The target was a bacterial DUF1844 domain-containing protein.

Target sequence: MSETRDEGKEPINERDLFLGLVQSFQAAAMQQMGKVMNPFTEKIERDMAQAKLSIEMLEMLKTRTSGNLTGQEARFLNHVLTELRLNYVAESERGEGEAAKESGTPEDRKNPAKPEGPA

Starting nanobody, numbered sequentially along its chain: QVQLQESGGGLVQAGGSLRLSCTTSGFRLIGLPNSWFRQAPGEEREFVGAIEPLGIGTYYADSVKGRFTISRDNAKNTFYLQMNSLKTEDTAVYYCAAHKFRGLLGKYETYWGQGTQVTVSS

The predicted pose of the binder on its target:
Amino acid sequence: MSETRDEGKEPINERDLFLGLVQSFQAAAMQQMGKVMNPFTEKIERDMAQAKLSIEMLEMLKTRTSGNLTGQEARFLNHVLTELRLNYVAESERGEGEAAKESGTPEDRKNPAKPEGPA
Amino acid sequence: QVQLQESGGGLVQAGGSLRLSCTTSGFRLIGLPNSWFRQAPGEEREFVGAIEPLGIGTYYADSVKGRFTISRDNAKNTFYLQMNSLKTEDTAVYYCAAHKFRGLLGKYETYWGQGTQVTVSS
Repeated sequence: MSETRDEGKEPINERDLFLGLVQSFQAAAMQQMGKVMNPFTEKIERDMAQAKLSIEMLEMLKTRTSGNLTGQEARFLNHVLTELRLNYVAESERGEGEAAKESGTPEDRKNPAKPEGPA
Repeated sequence: QVQLQESGGGLVQAGGSLRLSCTTSGFRLIGLPNSWFRQAPGEEREFVGAIEPLGIGTYYADSVKGRFTISRDNAKNTFYLQMNSLKTEDTAVYYCAAHKFRGLLGKYETYWGQGTQVTVSS
């Protein structure tokens, strides 16, 4: 369904909405773990508590949609969760040392364009 | 195959209005954050505003808040920048962008339009 079609002219369907929702939380979590630059501010920002919440939202979504996803939808969601869990563990271990060092450079980042949007 | 094209730029007097459009092909806009940036000669590219992946929220730079409005028509794969109460300092090349998250690479890939000139005369 999503492969080589001219998706730009097709009506939006529930699959597109579901994948878009999952992808938006994936991107939010990655940004909040400091793995992905905020595309608007072009800065790295870390908030591991918010990253955990974004991941928990996707885990909740998996539970609430159990038995109601296509195979492709389920595989995509499971892949995203697997990647986020691995990144979360890695960042939590690294954050214990590196977060303290990064917080020591204040003046160069005085004007964040705006907070990240809701995850 | 992915393309973004701005339109609607031009010359306008201060206090006037313009509406820019950004039409995309090769991917759907829904599920992606979309944004407008601008760049005046000799200056760095400046964030203007953005719309969230599902269209629920919009964000604006302080310099344009209250004067500019972003909207999106997902069925037409197009998003817009309505610019009201234009000032001479709004003169710039305006770029639209779509930010596609690449999960395998763990980063956004940003697709830029070619830019459209907006000139606000006093």

All structures and binding effects here were predicted rather than measured, and experiments might show otherwise.

## Mutant 1: Glu52Phe

The Glu52Phe mutant was compared with the starting nanobody, and its predicted binding was worse. Glu52, in CDR2, had no steady contact with the target, and with phenylalanine there the binder could not be placed confidently. No lost glutamate contact accounted for the decline.

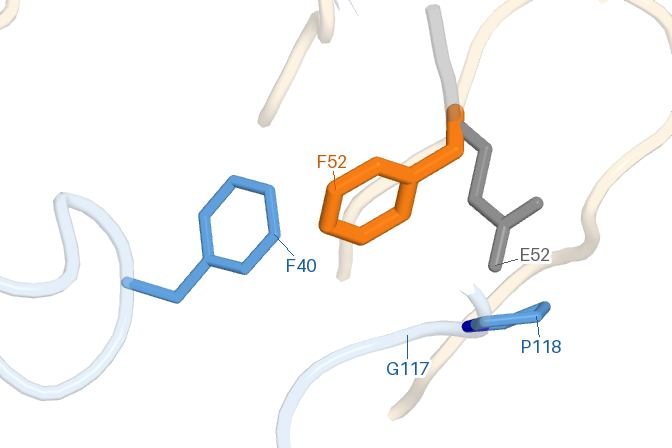
Glu52Phe is overlaid on the earlier pose near target Phe40, Gly117 and Pro118, with the old side chain gray, the new one orange and target residues blue. Throughout, dashed lines are the polar contacts of just the one model drawn; the discussion ignores those that don't recur across predictions.

## Mutant 2: Glu52Thr

Modelling indicated that Glu52Thr would probably compromise binding. The binding mode was again uncertain. Since both a large and a small replacement fared worse, glutamate may have contributed through its charge or by supporting the loop.

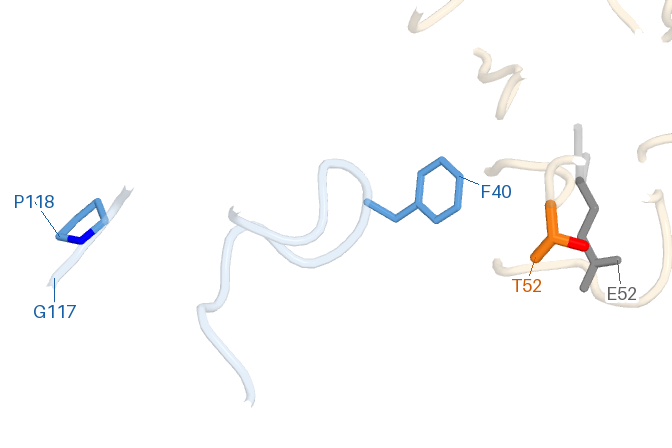
Glu52Thr is shown with target Phe40, Gly117 and Pro118.

## Mutant 3: Tyr59Arg

With Tyr59Arg, predicted target engagement was comparable to that of the current lead, still the starting design. Tyr59 in CDR2 made no steady contact, whereas arginine lay against target Phe40. The added contact brought no evident advantage, and tyrosine was retained.

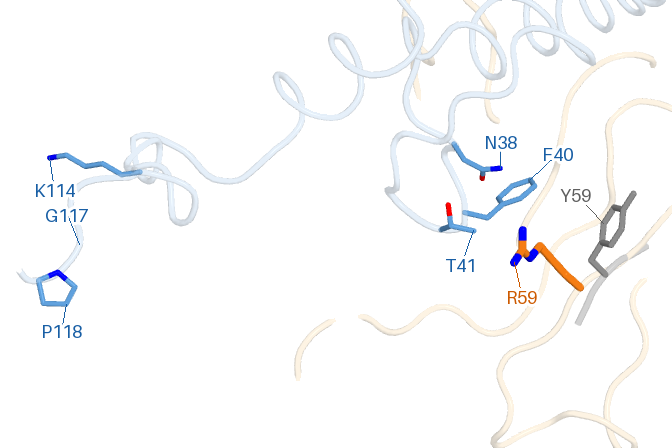
Tyr59Arg is shown with target residues including Asn38, Phe40 and Thr41.

## Mutant 4: Gly106Leu

The Gly106Leu mutant was predicted to bind better and became the current lead. Gly106, in CDR3, only grazed target Met30, Lys35 and Val36, while leucine packed against Met30. Binder Phe101 lost its own contact with that methionine, and binder Tyr108 stopped packing against target Gln31. The new hydrophobic pairing, or reduced loop flexibility, may have outweighed those losses.

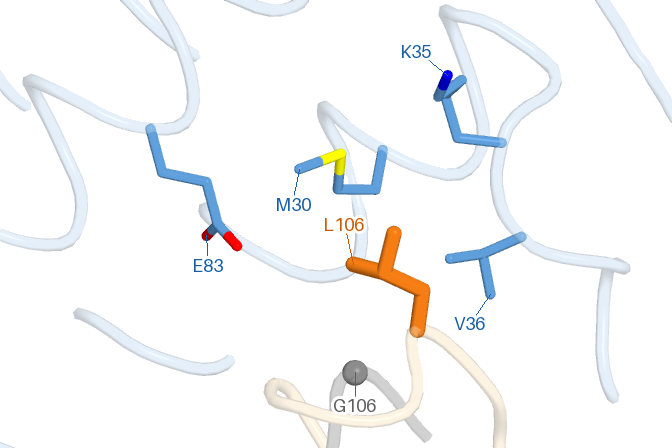
Gly106Leu is shown with target Met30, Lys35, Val36 and Glu83.

## Mutant 5: Phe101Tyr

Phe101Tyr was expected to compromise binding severely. In the current lead, this CDR3 phenylalanine rested against target Gln26, Ala27 and Val36, but the mutant had no reliable placement. Tyrosine adds only a hydroxyl, which this version of the loop perhaps could not accommodate at the interface.

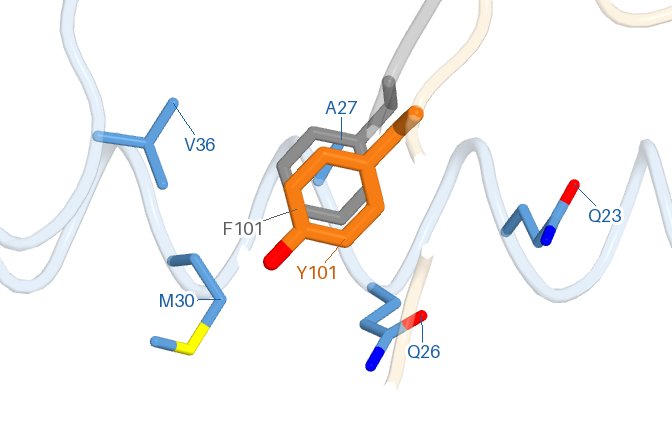
Phe101Tyr is shown with target Gln23, Gln26, Ala27, Met30 and Val36.

## Mutant 6: Tyr108Ser

The computed effect of Tyr108Ser was a large reduction in target engagement. Tyr108, in CDR3, formed a hydrogen bond to target Gln31 and packed against Val36 and Pro39. Serine gave no convincing complex. Although it kept a hydroxyl, it was probably too short to reach the same partners.

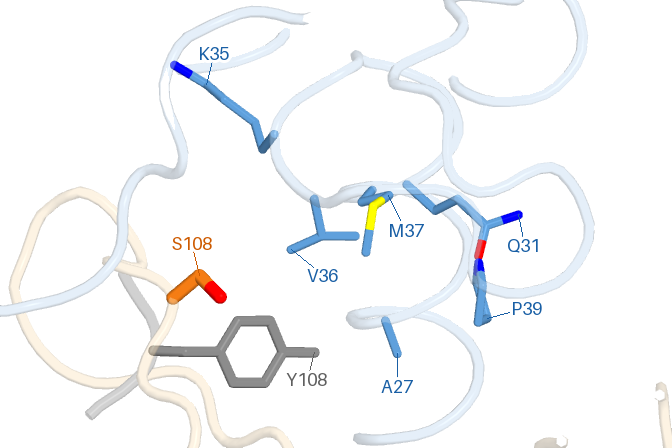
Tyr108Ser is shown with target residues including Gln31, Val36 and Pro39.

## Mutant 7: Tyr108Arg

Against the current lead, the Tyr108Arg mutant was predicted to bind far worse. Its position on the target was unresolved. Arginine has both reach and hydrogen-bond donors, but its flexible, charged side chain was presumably a poor substitute for a ring against the target's nonpolar Val36 and Pro39.

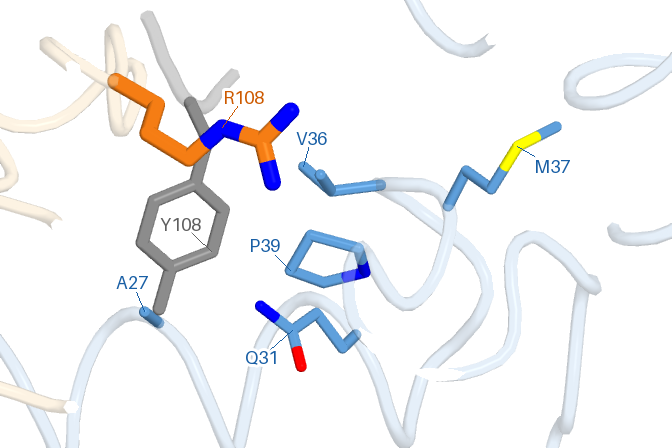
Tyr108Arg is shown with target Ala27, Gln31, Val36, Met37 and Pro39.

## Mutant 8: Leu54Phe and Ile56Phe

Modelling indicated that Leu54Phe and Ile56Phe together would probably improve binding, and both were carried forward. In CDR2, Leu54 had contacted target Leu21, and Phe54 reached Gly20 as well. Ile56 had lacked a steady partner, whereas Phe56 met target Leu21 and Phe25. Elsewhere, binder Arg28 gained a hydrogen bond to the backbone of target Pro11, and binder Phe101 gained contact with target Gln23.

The broad rings plausibly covered this hydrophobic face of the target helix more fully, especially where glycine left room. Neither mutation was made alone, so the benefit could be assigned only to the pair.

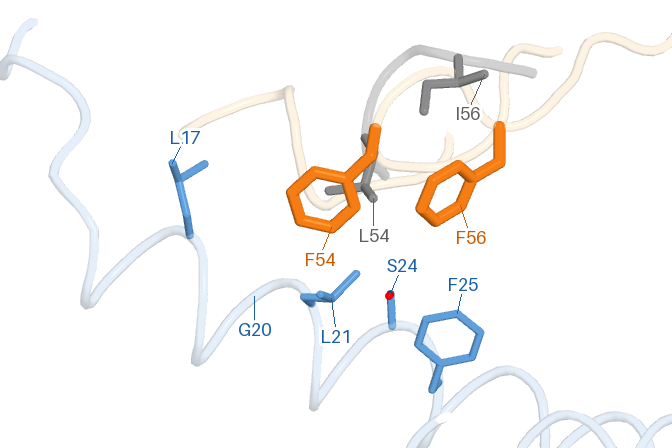
Leu54Phe and Ile56Phe are shown with target Leu17, Gly20, Leu21, Ser24 and Phe25.

## Mutant 9: Ala50Tyr and Phe101His

Combining Ala50Tyr with Phe101His sharply reduced predicted engagement. Ala50, in CDR2, had packed against target Phe40, and binder Phe101 against target Gln23, Gln26, Ala27 and Val36. No dependable binding mode emerged for the mutant. Tyrosine may have crowded the first site, or histidine may have been too small and polar for the second, but their effects could not be separated.

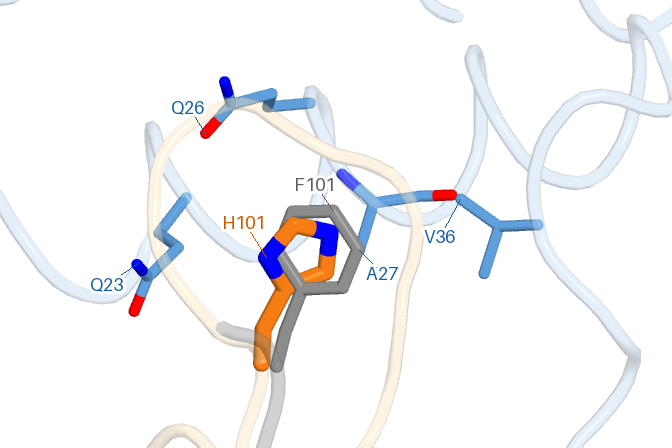
Phe101His is overlaid on the earlier pose with target Gln23, Gln26, Ala27 and Val36.

## Mutant 10: Phe101Tyr

Phe101Tyr was assessed in the current lead, now carrying Phe54 and Phe56, and its predicted binding was far worse. Packing against target Gln23, Gln26, Ala27 and Val36 gave way to an uncertain placement. The CDR2 changes had apparently done nothing to accommodate the hydroxyl.

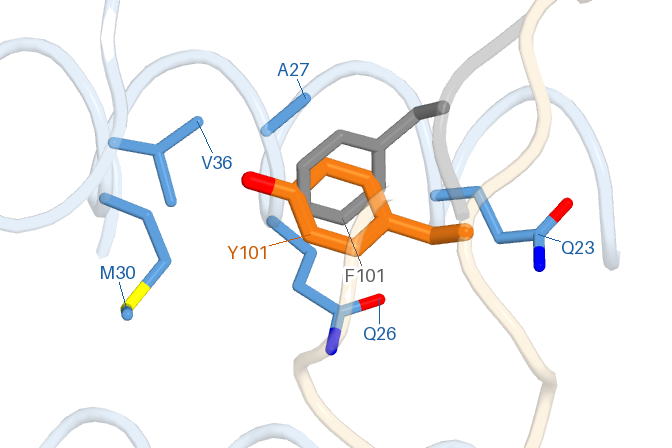
Phe101Tyr is shown beside target Gln23, Gln26, Ala27, Met30 and Val36.

## Mutant 11: Phe27Tyr and Ser35Met

Together, Phe27Tyr and Ser35Met were expected to impair binding greatly. In CDR1, Phe27 had only brushed target Asp6 and Gly8, while Ser35 sat against target Phe40. The double mutant could not be positioned with confidence. Methionine may have been too bulky for serine's place, although a cost from the tyrosine could not be excluded.

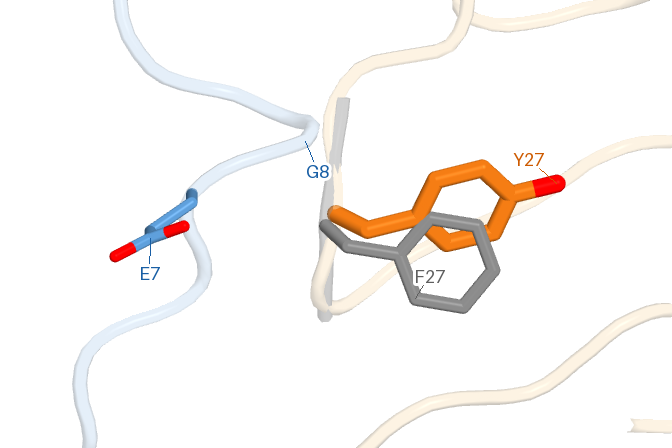
Phe27Tyr is overlaid on the earlier pose with target Glu7 and Gly8.

## Mutant 12: Phe54His

The computed effect of Phe54His was weaker engagement than in the current lead. Phenylalanine had covered target Gly20 and Leu21, whereas histidine kept only Leu21, like the original leucine. This suggested that a large nonpolar ring suited the helix better than a smaller, polar one.

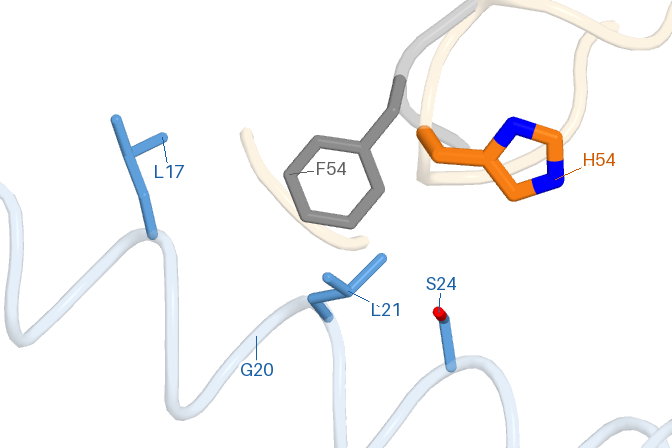
Phe54His is shown with target Leu17, Gly20, Leu21 and Ser24.

## Mutant 13: Tyr108Met

The Tyr108Met mutant was predicted to bind far worse than the current lead. By this stage, binder Tyr108 packed against target Val36 and Pro39 without its earlier hydrogen bond, yet replacing it still left the complex ill defined. Taken with the serine and arginine results, this implied that ring shape mattered and hydrophobicity alone was insufficient.

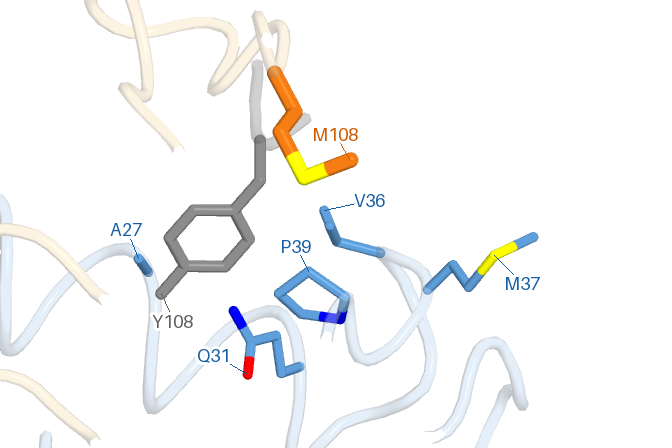
Tyr108Met is shown with target Ala27, Gln31, Val36, Met37 and Pro39.

## Mutant 14: Ser35Val

Modelling suggested that Ser35Val would weaken binding. Valine touched target Phe40, as serine had, but the binder shifted. Its His99 lost contact with Phe40, while its Ser25 gained a backbone hydrogen bond with target Gly8. The branched side chain may have disturbed the fit around the target's ring.

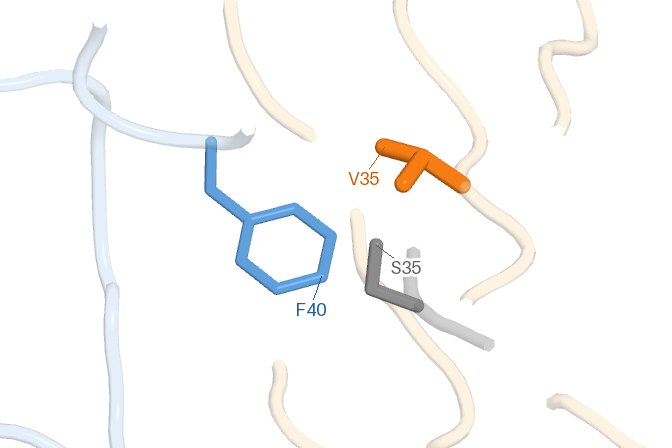
Ser35Val is shown with target Phe40.

## Mutant 15: Gly103Ala

Gly103Ala improved predicted engagement and was added to the current lead. This CDR3 position hardly met the target, skimming Gln23 as glycine and Gln26 as alanine. Nearby, binder Leu106 gained packing against target Val36, and binder Phe101 lost contact with target Gln23. Because alanine restricts backbone motion, the benefit may have come indirectly through the shape of the loop.

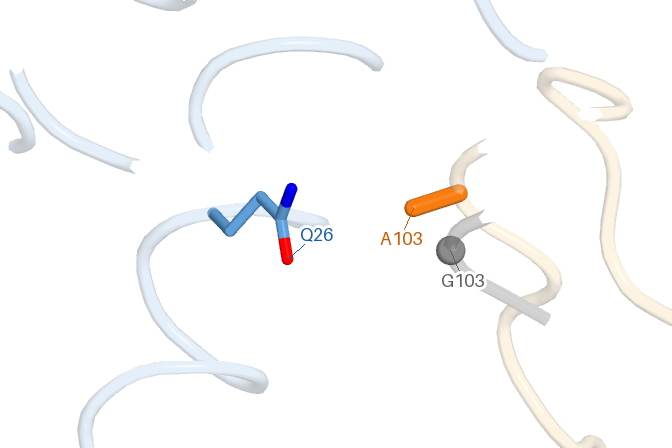
Gly103Ala is shown with target Gln26.

## Mutant 16: Phe101Tyr

Phe101Tyr was assessed in the current lead, now carrying Ala103, and its predicted binding was better, so it was kept. Phenylalanine had contacted target Gln26, Ala27, Met30 and Val36. Tyrosine retained all but Met30, with which binder Leu106 also lost contact.

These contacts did not explain the gain. However, only Gly103Ala distinguished this sequence from mutant 10, so the response to tyrosine depended on that neighbor. Alanine may have settled the loop into a shape that accommodated the hydroxyl.

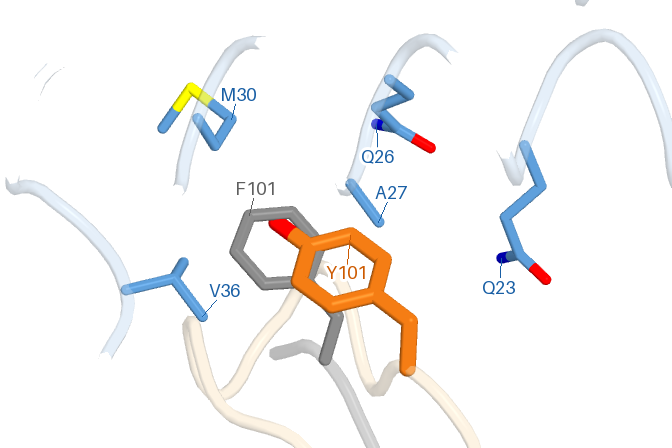
Phe101Tyr is shown among target Gln23, Gln26, Ala27, Met30 and Val36.

## Mutant 17: Gly31Asp

Gly31Asp was expected to leave binding essentially unchanged and was not retained. Gly31, in CDR1, lightly touched target Ser24, and aspartate found no steady partner. The binder shifted, with its Arg28 exchanging a hydrogen bond to the backbone of target Glu10 for one to that of Asp16, possibly an even trade.

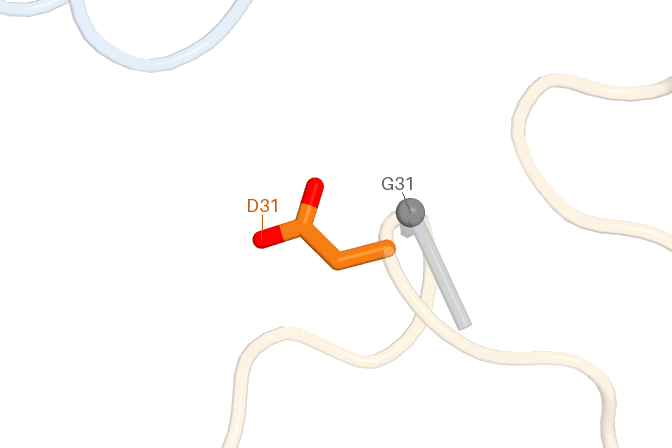
Gly31Asp is shown with no target residue close enough to be drawn.

## The final design and the target's preferences

The best design combined Leu54Phe, Ile56Phe, Phe101Tyr, Gly103Ala and Gly106Leu. It was predicted to bind far better than the starting nanobody, with a confidently modelled interface.

Final sequence: QVQLQESGGGLVQAGGSLRLSCTTSGFRLIGLPNSWFRQAPGEEREFVGAIEPFGFGTYYADSVKGRFTISRDNAKNTFYLQMNSLKTEDTAVYYCAAHKYRALLLKYETYWGQGTQVTVSS

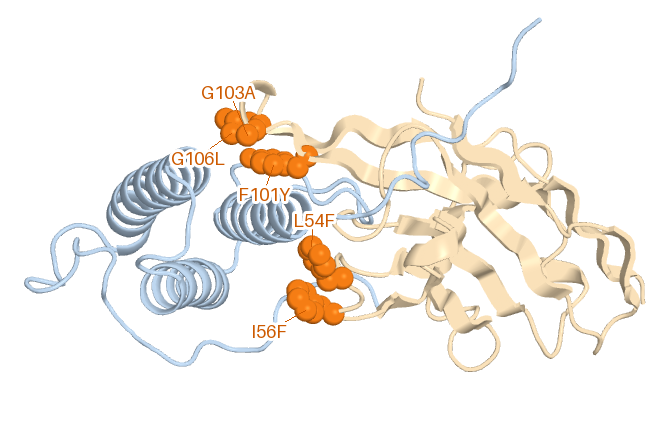
The final complex is shown with the target pale blue, the binder pale orange and the side chains that differ from the start as orange spheres.

The predictions favored aromatic side chains across the target's helix and the loop after it. Binder Phe54 and Phe56 covered the patch at target Gly20 and Leu21, binder Tyr101 bridged target Gln26, Ala27 and Val36, and binder Tyr108 lay against target Val36 and Pro39. Within CDR3, Ala103 and Leu106 were preferred to glycine, although neither had a steady target contact in the final model.

Target Phe40 was surrounded by binder Pro33, Ser35, Phe47, Ala50, Tyr59 and His99, and the predictions favored keeping position 35 small. Toward the target's N terminus, binder Arg28 supplied hydrogen bonds to the backbone of Glu10 and Pro11.

The binder changes that the predictions disfavored were removal of the ring at 108, histidine at 54, valine at 35 and either replacement of Glu52, along with the pairs Ala50Tyr with Phe101His and Phe27Tyr with Ser35Met. At position 101, they favored tyrosine only alongside Ala103, and strongly preferred phenylalanine while that neighbor remained glycine.